User: The target is the bacterial ribonuclease P protein component.

Target sequence: MLPTRHRMRTSAQFSDTVRSGARSGRRNVVVSVRSTTEQASRVGFIVSKAVGNAVVRNKVKRRLRELAAVTVREHPAGLDVVVRALPAAAAAGWDELGRDYRDALHAALRKAR

Starting binder: SIEERLAREMIEDLDFLMEDFGGNVSEEEIEDIARDRLFEEFGGTSLFDKYFADRMMEKFVRILSDHYEEKRRQ

Co-folded model of the target and the binder:
Amino acid sequence: MLPTRHRMRTSAQFSDTVRSGARSGRRNVVVSVRSTTEQASRVGFIVSKAVGNAVVRNKVKRRLRELAAVTVREHPAGLDVVVRALPAAAAAGWDELGRDYRDALHAALRKAR
Amino acid sequence: SIEERLAREMIEDLDFLMEDFGGNVSEEEIEDIARDRLFEEFGGTSLFDKYFADRMMEKFVRILSDHYEEKRRQ
């Protein structure tokens, strides 16, 4: 479970990360990352309406939150991350979604240096 | 209008979740509905600054919360 203090909530945080962050995409997700100072790392999620109805989108978002819980354990401070689910995510298996998330995140982190 | 269309689509999303969750939808889920739709509509434009986004979020979250409470009483 992604702890509440690690959940991105404000429009400014989402906008700053997407506009100014380093971006990398895979079939199922696009990840944007911005380095912050020593603030707690925060992860936000945007799920495209093309993914499915609201129930499907909520399920995908919950799975991404579980993946992001690992990210904030490994990076408890210094990152703002926005994860955008793409239409393929609705049909992706857990392993495929996890691989795409980690690959996109690591690539985005390399670009942010 | 764009606002009327967005409100209608968000209400449809909320109604779907209420049916699936037996009528229980959290404030965070309501915020997620509004955020997803607003980002999809405006997130790539220069019009999506923090002041615009905050005002639109407040407006739609209120619309959705009012709809949720009214429907729960029925």

Model: All structures and binding outcomes here are predictions from a modelled interface, not measurements.

User: What happens with Asp36→Val and Asp54→Asn in the binder?

Model: Asp36, in helix 2, hydrogen-bonds to the backbone of target Val47 and forms a salt bridge with Lys61; Asp54, in helix 3, grazes target Ser11. The modelled interface deteriorates, so the starting design remains the baseline. The variant cannot be placed reliably, leaving its contacts uncertain, although valine's side chain could make neither of Asp36's polar bonds.

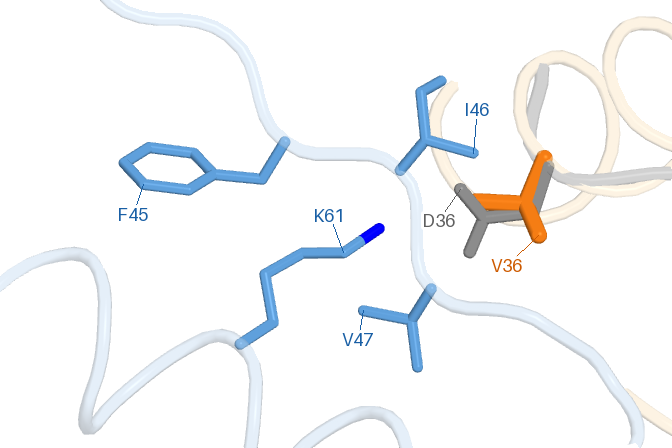
Asp36→Val overlaid on the earlier pose near target Val47 and Lys61, with the old side chain gray, the new one orange and target residues blue. Dashes in these pictures mark polar contacts in a single prediction; a bond that most other predictions lack is treated as absent in the text.

User: What about Phe16→Ala?

Model: This helix 1 phenylalanine only brushes target Asn53, Ala54 and Val55. The modelled interface improves greatly, making this the baseline. Ala16 just reaches target Val55, and binder Phe21 gains contact with target Lys59. The bulky ring may have hindered seating while contributing little.

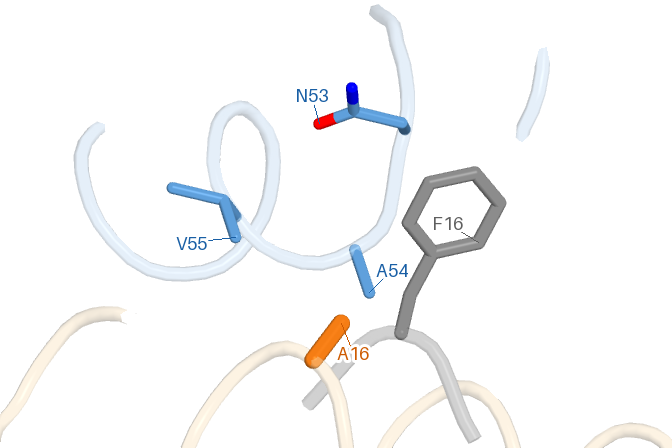
Phe16→Ala beside target Asn53, Ala54 and Val55.

User: And Glu29→Gln?

Model: Glu29, in helix 2, hydrogen-bonds to target Asn58 and pairs with Arg62. The modelled interface hardly changes, and the baseline stays. Gln29 only skims Asn58, while binder Phe21 loses target Lys59 and Arg62. The salt bridge appears dispensable.

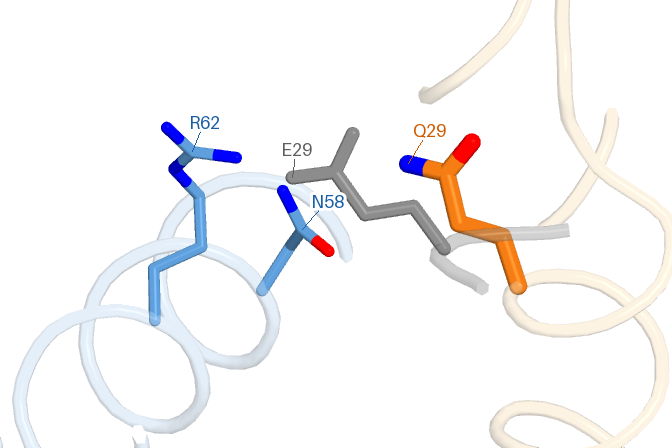
Glu29→Gln with target Asn58 and Arg62.

User: How do Asp13→Gln and Lys50→Ile fare?

Model: Asp13, in helix 1, touches target Ala54 and pairs with Arg57; loop residue Lys50 touches target Ala12 and pairs with target Asp16. The modelled interface deteriorates, so neither mutation is kept. Both alanine contacts survive and Gln13 hydrogen-bonds to Arg57, but both salt bridges disappear. Either loss could be responsible.

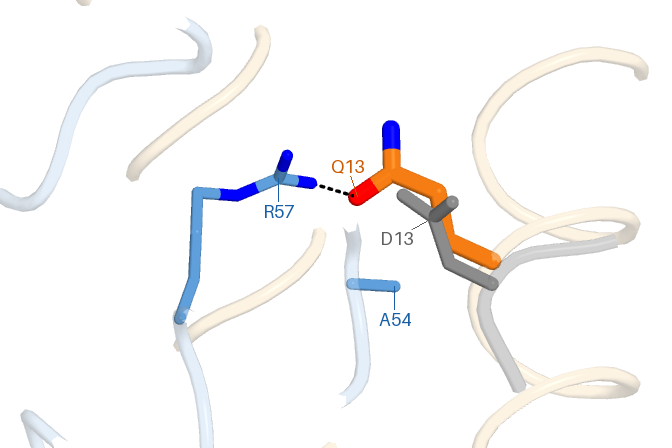
Asp13→Gln beside target Ala54 and Arg57.

User: What do Ala16→Leu and Ala53→Asn do?

Model: Ala16 lightly touches target Val55, and Ala53, in a loop, grazes target Ser11. Together the mutations improve the modelled interface greatly, and both enter the baseline. Leu16 rests against target Asn53 and Val55, while the binder's own Asn53 makes a backbone hydrogen bond to Ser11. Binder Asp36, Phe39 and Phe48 gain packing against target Val47, Arg84 and Arg19, respectively, though some other contacts lapse. Closer seating may explain the gain, but neither mutation can be credited alone.

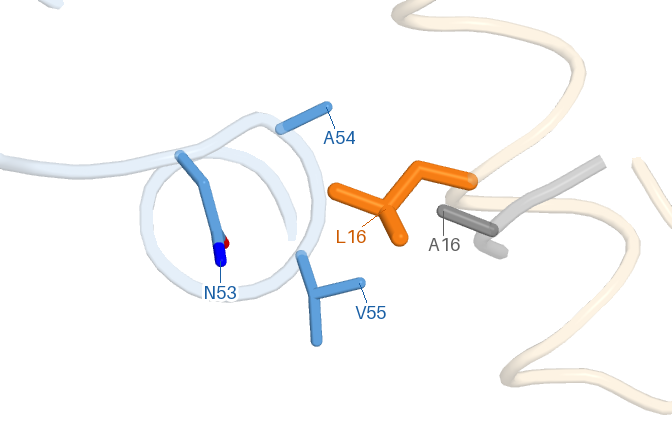
Ala16→Leu with target Asn53, Ala54 and Val55.

User: What about Glu29→Ala with Glu40→Phe?

Model: In helix 2, Glu29 bonds to target Asn58 and Arg62, and Glu40 lies against target Lys49. The modelled interface is about the same, so the baseline stands. Phe40 covers target Ile46, Val47 and Ser48, but Ala29 scarcely reaches Asn58, and binder Phe21 loses Arg62. Gains and losses may cancel, or both may be small.

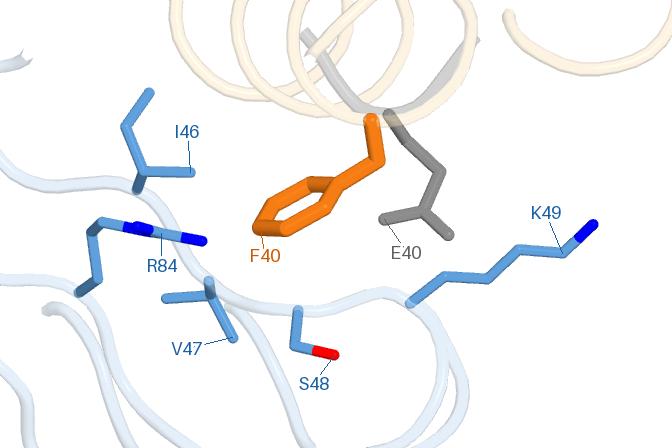
Glu40→Phe near target Ile46, Val47, Ser48 and Lys49.

User: And Met18→Ile with Arg37→Glu?

Model: Met18, in helix 1, has no lasting target contact; Arg37, in helix 2, sits near the similarly positive target Lys49 and Arg57. The modelled interface holds level, and neither mutation is retained. Ile18 stays uninvolved, while Glu37 and binder Asp13 form salt bridges with Lys49. The contacts do not explain why better charge matching brings no clear benefit.

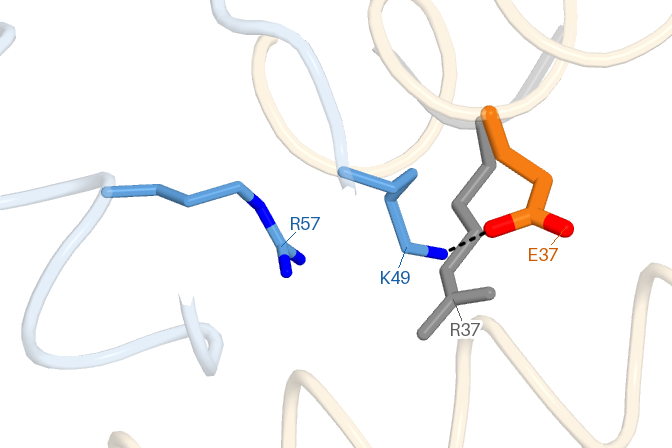
Arg37→Glu with target Lys49 and Arg57.

User: What comes of Glu28→Pro and Glu29→Lys?

Model: Glu28, early in helix 2, forms salt bridges with target Arg7 and Arg65; Glu29 engages target Asn58 and Arg62. There is little change in the modelled interface, and the baseline stays. Pro28 brushes Arg7 and Lys29 leans on Asn58, with those salt bridges gone. Perhaps they add little because water competes for exposed charges.

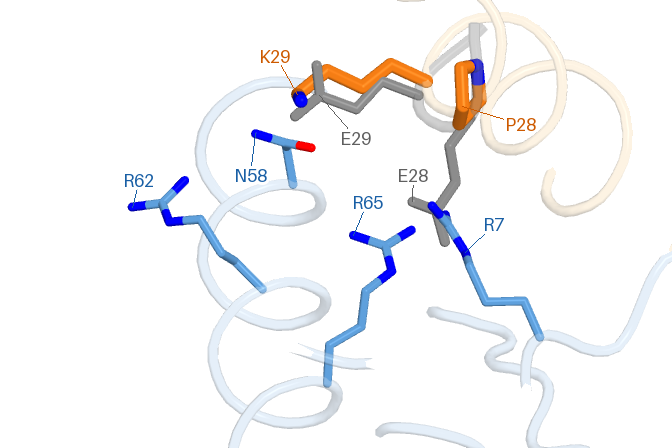
Glu28→Pro and Glu29→Lys near target Arg7, Asn58, Arg62 and Arg65.

User: How does Phe48→Tyr fare?

Model: This loop phenylalanine lies against target Ser15 and Arg19. The modelled interface is essentially unchanged, so Phe48 stays. Tyrosine keeps both contacts and adds a hydrogen bond to Ser15, suggesting that the shared ring matters more than the hydroxyl.

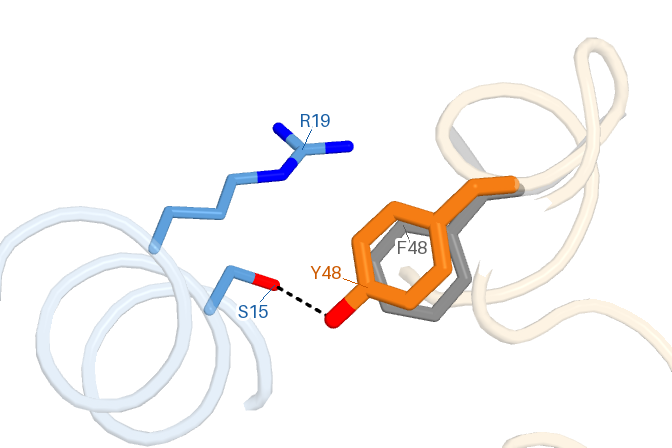
Phe48→Tyr beside target Ser15 and Arg19.

User: What about Phe39→Val and Asp54→Thr?

Model: Phe39, in helix 2, nestles against target Val18, Ile46 and Arg84. Asp54 now touches target Thr10 and hydrogen-bonds to Ser11's backbone and side chain. The modelled interface deteriorates sharply, and the variant is dropped. Val39 reaches only Ile46, Thr54 has no stable contact, and binder Arg35 and Asn53 lose hydrogen bonds. Reduced hydrophobic coverage and lost polar anchoring could both contribute.

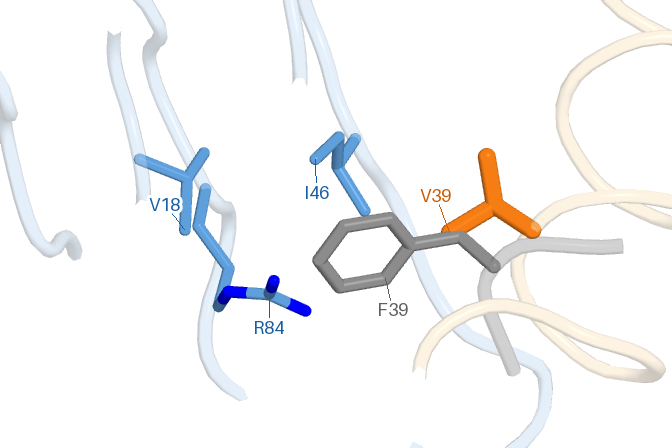
Phe39→Val with target Val18, Ile46 and Arg84.

User: And Asp36→Gln with Phe39→Asp?

Model: Asp36 bonds to target Val47's backbone and Lys61, while Phe39 covers target Val18, Ile46 and Arg84. This pair makes the modelled interface deteriorate severely, so the baseline stands. Gln36 still touches Val47 but trades its original bonds for one to target Arg57. Asp39 touches Ile46 and pairs with Arg84, losing Val18. A carboxylate probably suits this greasy patch poorly, though the change at binder position 36 may also be costly.

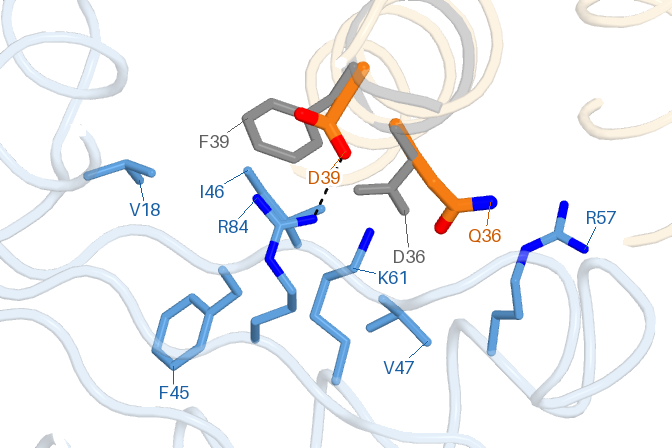
Asp36→Gln and Phe39→Asp among target Val18, Ile46, Val47, Arg57, Lys61 and Arg84.

User: What do Leu16→Ala and Arg37→Ala do?

Model: Leu16 contacts target Asn53 and Val55; Arg37 lies near target Lys49 and Arg57. The modelled interface stays much the same, and the baseline is kept. Ala16 skims target Ala54 and Val55, Ala37 makes no persistent contact, and binder Glu40 gains a hydrogen bond to target Ser48. Relieved repulsion may offset lost packing, or leucine may offer little over alanine.

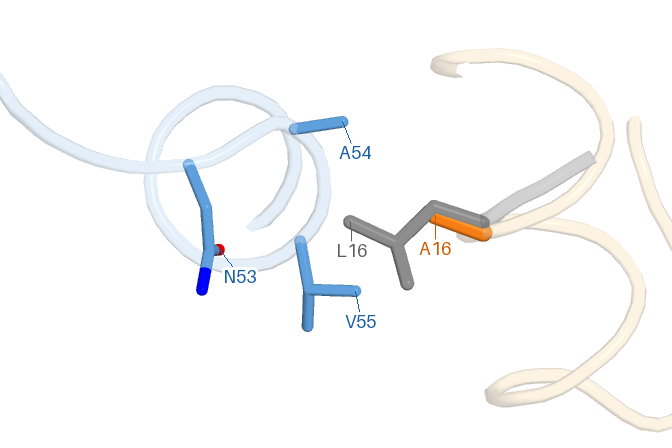
Leu16→Ala beside target Asn53, Ala54 and Val55.

User: What about Met57→Ile?

Model: Met57, in helix 3, only grazes target Ser11. The modelled interface deteriorates, so methionine stays. Ile57 grazes Ser11 too, but a backbone hydrogen bond to that serine shifts from binder Asn53 to Asp54, and binder Phe39 loses target Arg84. The branched side chain may act indirectly, by shifting how the helix sits.

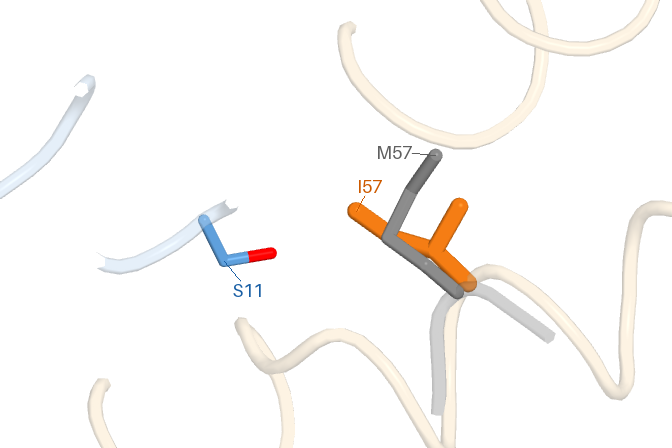
Met57→Ile near target Ser11.

User: And Phe39→Ser with Asp54→Gly?

Model: Phe39 spans target Val18, Ile46 and Arg84, and Asp54 holds target Thr10 and Ser11. A large deterioration of the modelled interface follows, and neither mutation is kept. Ser39 scarcely reaches Ile46, Gly54 disengages, and binder Arg35 and Asp36 lose their bonds to the target backbone. Removing both side chains seems to loosen neighbouring contacts, but their shares cannot be separated.

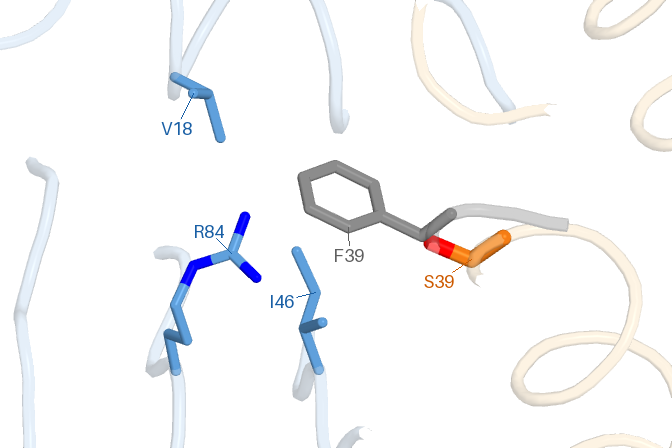
Phe39→Ser with target Val18, Ile46 and Arg84.

User: How do Phe48→Gln and Asn53→Glu fare?

Model: In the binder's loop, Phe48 rests on target Ser15 and Arg19, and Asn53 makes a backbone hydrogen bond to target Ser11. The modelled interface deteriorates steeply, leaving the baseline in place. Glu53 hydrogen-bonds to Ser11, but Gln48 finds no steady partner, and binder Asp49 loses its salt bridge to Arg19. The ring may help seat this loop, although the change at 53 could also disturb it.

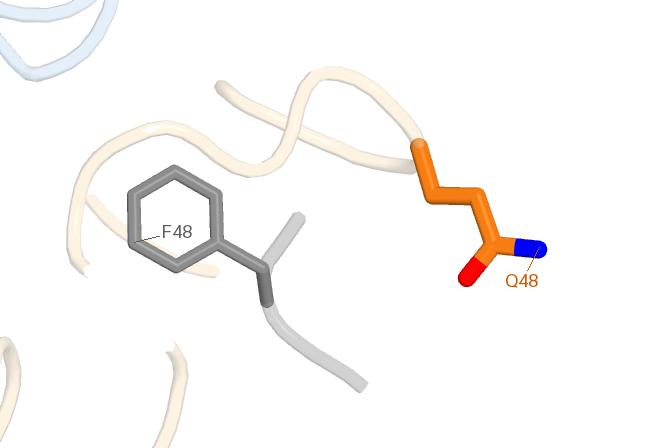
Phe48→Gln with the old binder overlaid on the new pose and no target residue close enough to draw.

User: What happens with Phe21→Gln and Gly43→Glu?

Model: Phe21, in helix 1, lies against target Asn58 and Arg62; loop residue Gly43 has no regular contact. The modelled interface improves, and this variant becomes the baseline. Gln21 hydrogen-bonds to Asn58 and Glu43 forms a salt bridge with target Arg84, while binder Leu17 loses target Ala54. Both new side chains plausibly suit these polar, basic surroundings, and either could supply the gain.

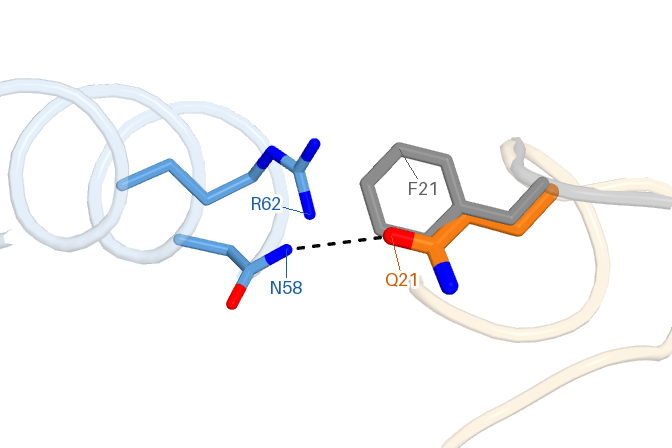
Phe21→Gln beside target Asn58 and Arg62.

User: Which design is best overall, and what does this target want?

Model: The best carries Phe16→Leu, Phe21→Gln, Gly43→Glu and Ala53→Asn. Its interface is confidently modelled and greatly improved over the start.

Final binder: SIEERLAREMIEDLDLLMEDQGGNVSEEEIEDIARDRLFEEFEGTSLFDKYFNDRMMEKFVRILSDHYEEKRRQ

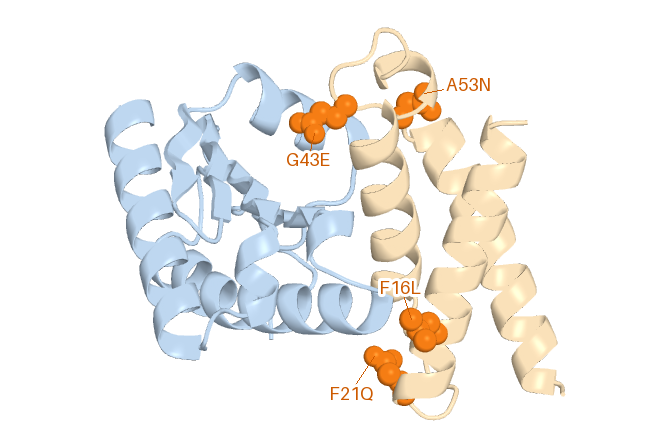
The whole final complex, with the target pale blue, the binder pale orange and side chains that differ from the start as orange spheres.

The predictions favor aromatic binder residues at two sites: Phe39 against target Val18 and Ile46, and phenylalanine or tyrosine at 48 against target Ser15 and Arg19. Around them, they favor short polar anchors: Asp36 for target Val47's backbone and Lys61, and binder Asn53 and Asp54 for target Ser11. The preferred design also offers Asp13 to target Arg57, Glu43 to target Arg84 and Gln21 to target Asn58. Most of this evidence comes from paired mutations, so individual contributions remain uncertain.

Binder positions 28, 29 and 37 tolerate changes of charge, so a salt bridge alone does not ensure a predicted gain. The predictions favor leucine or alanine over phenylalanine at binder position 16. They argue against isoleucine at 57, and against variants that replace the rings at 39 and 48 with small or polar, non-aromatic side chains or give up the aspartates at 36 and 54.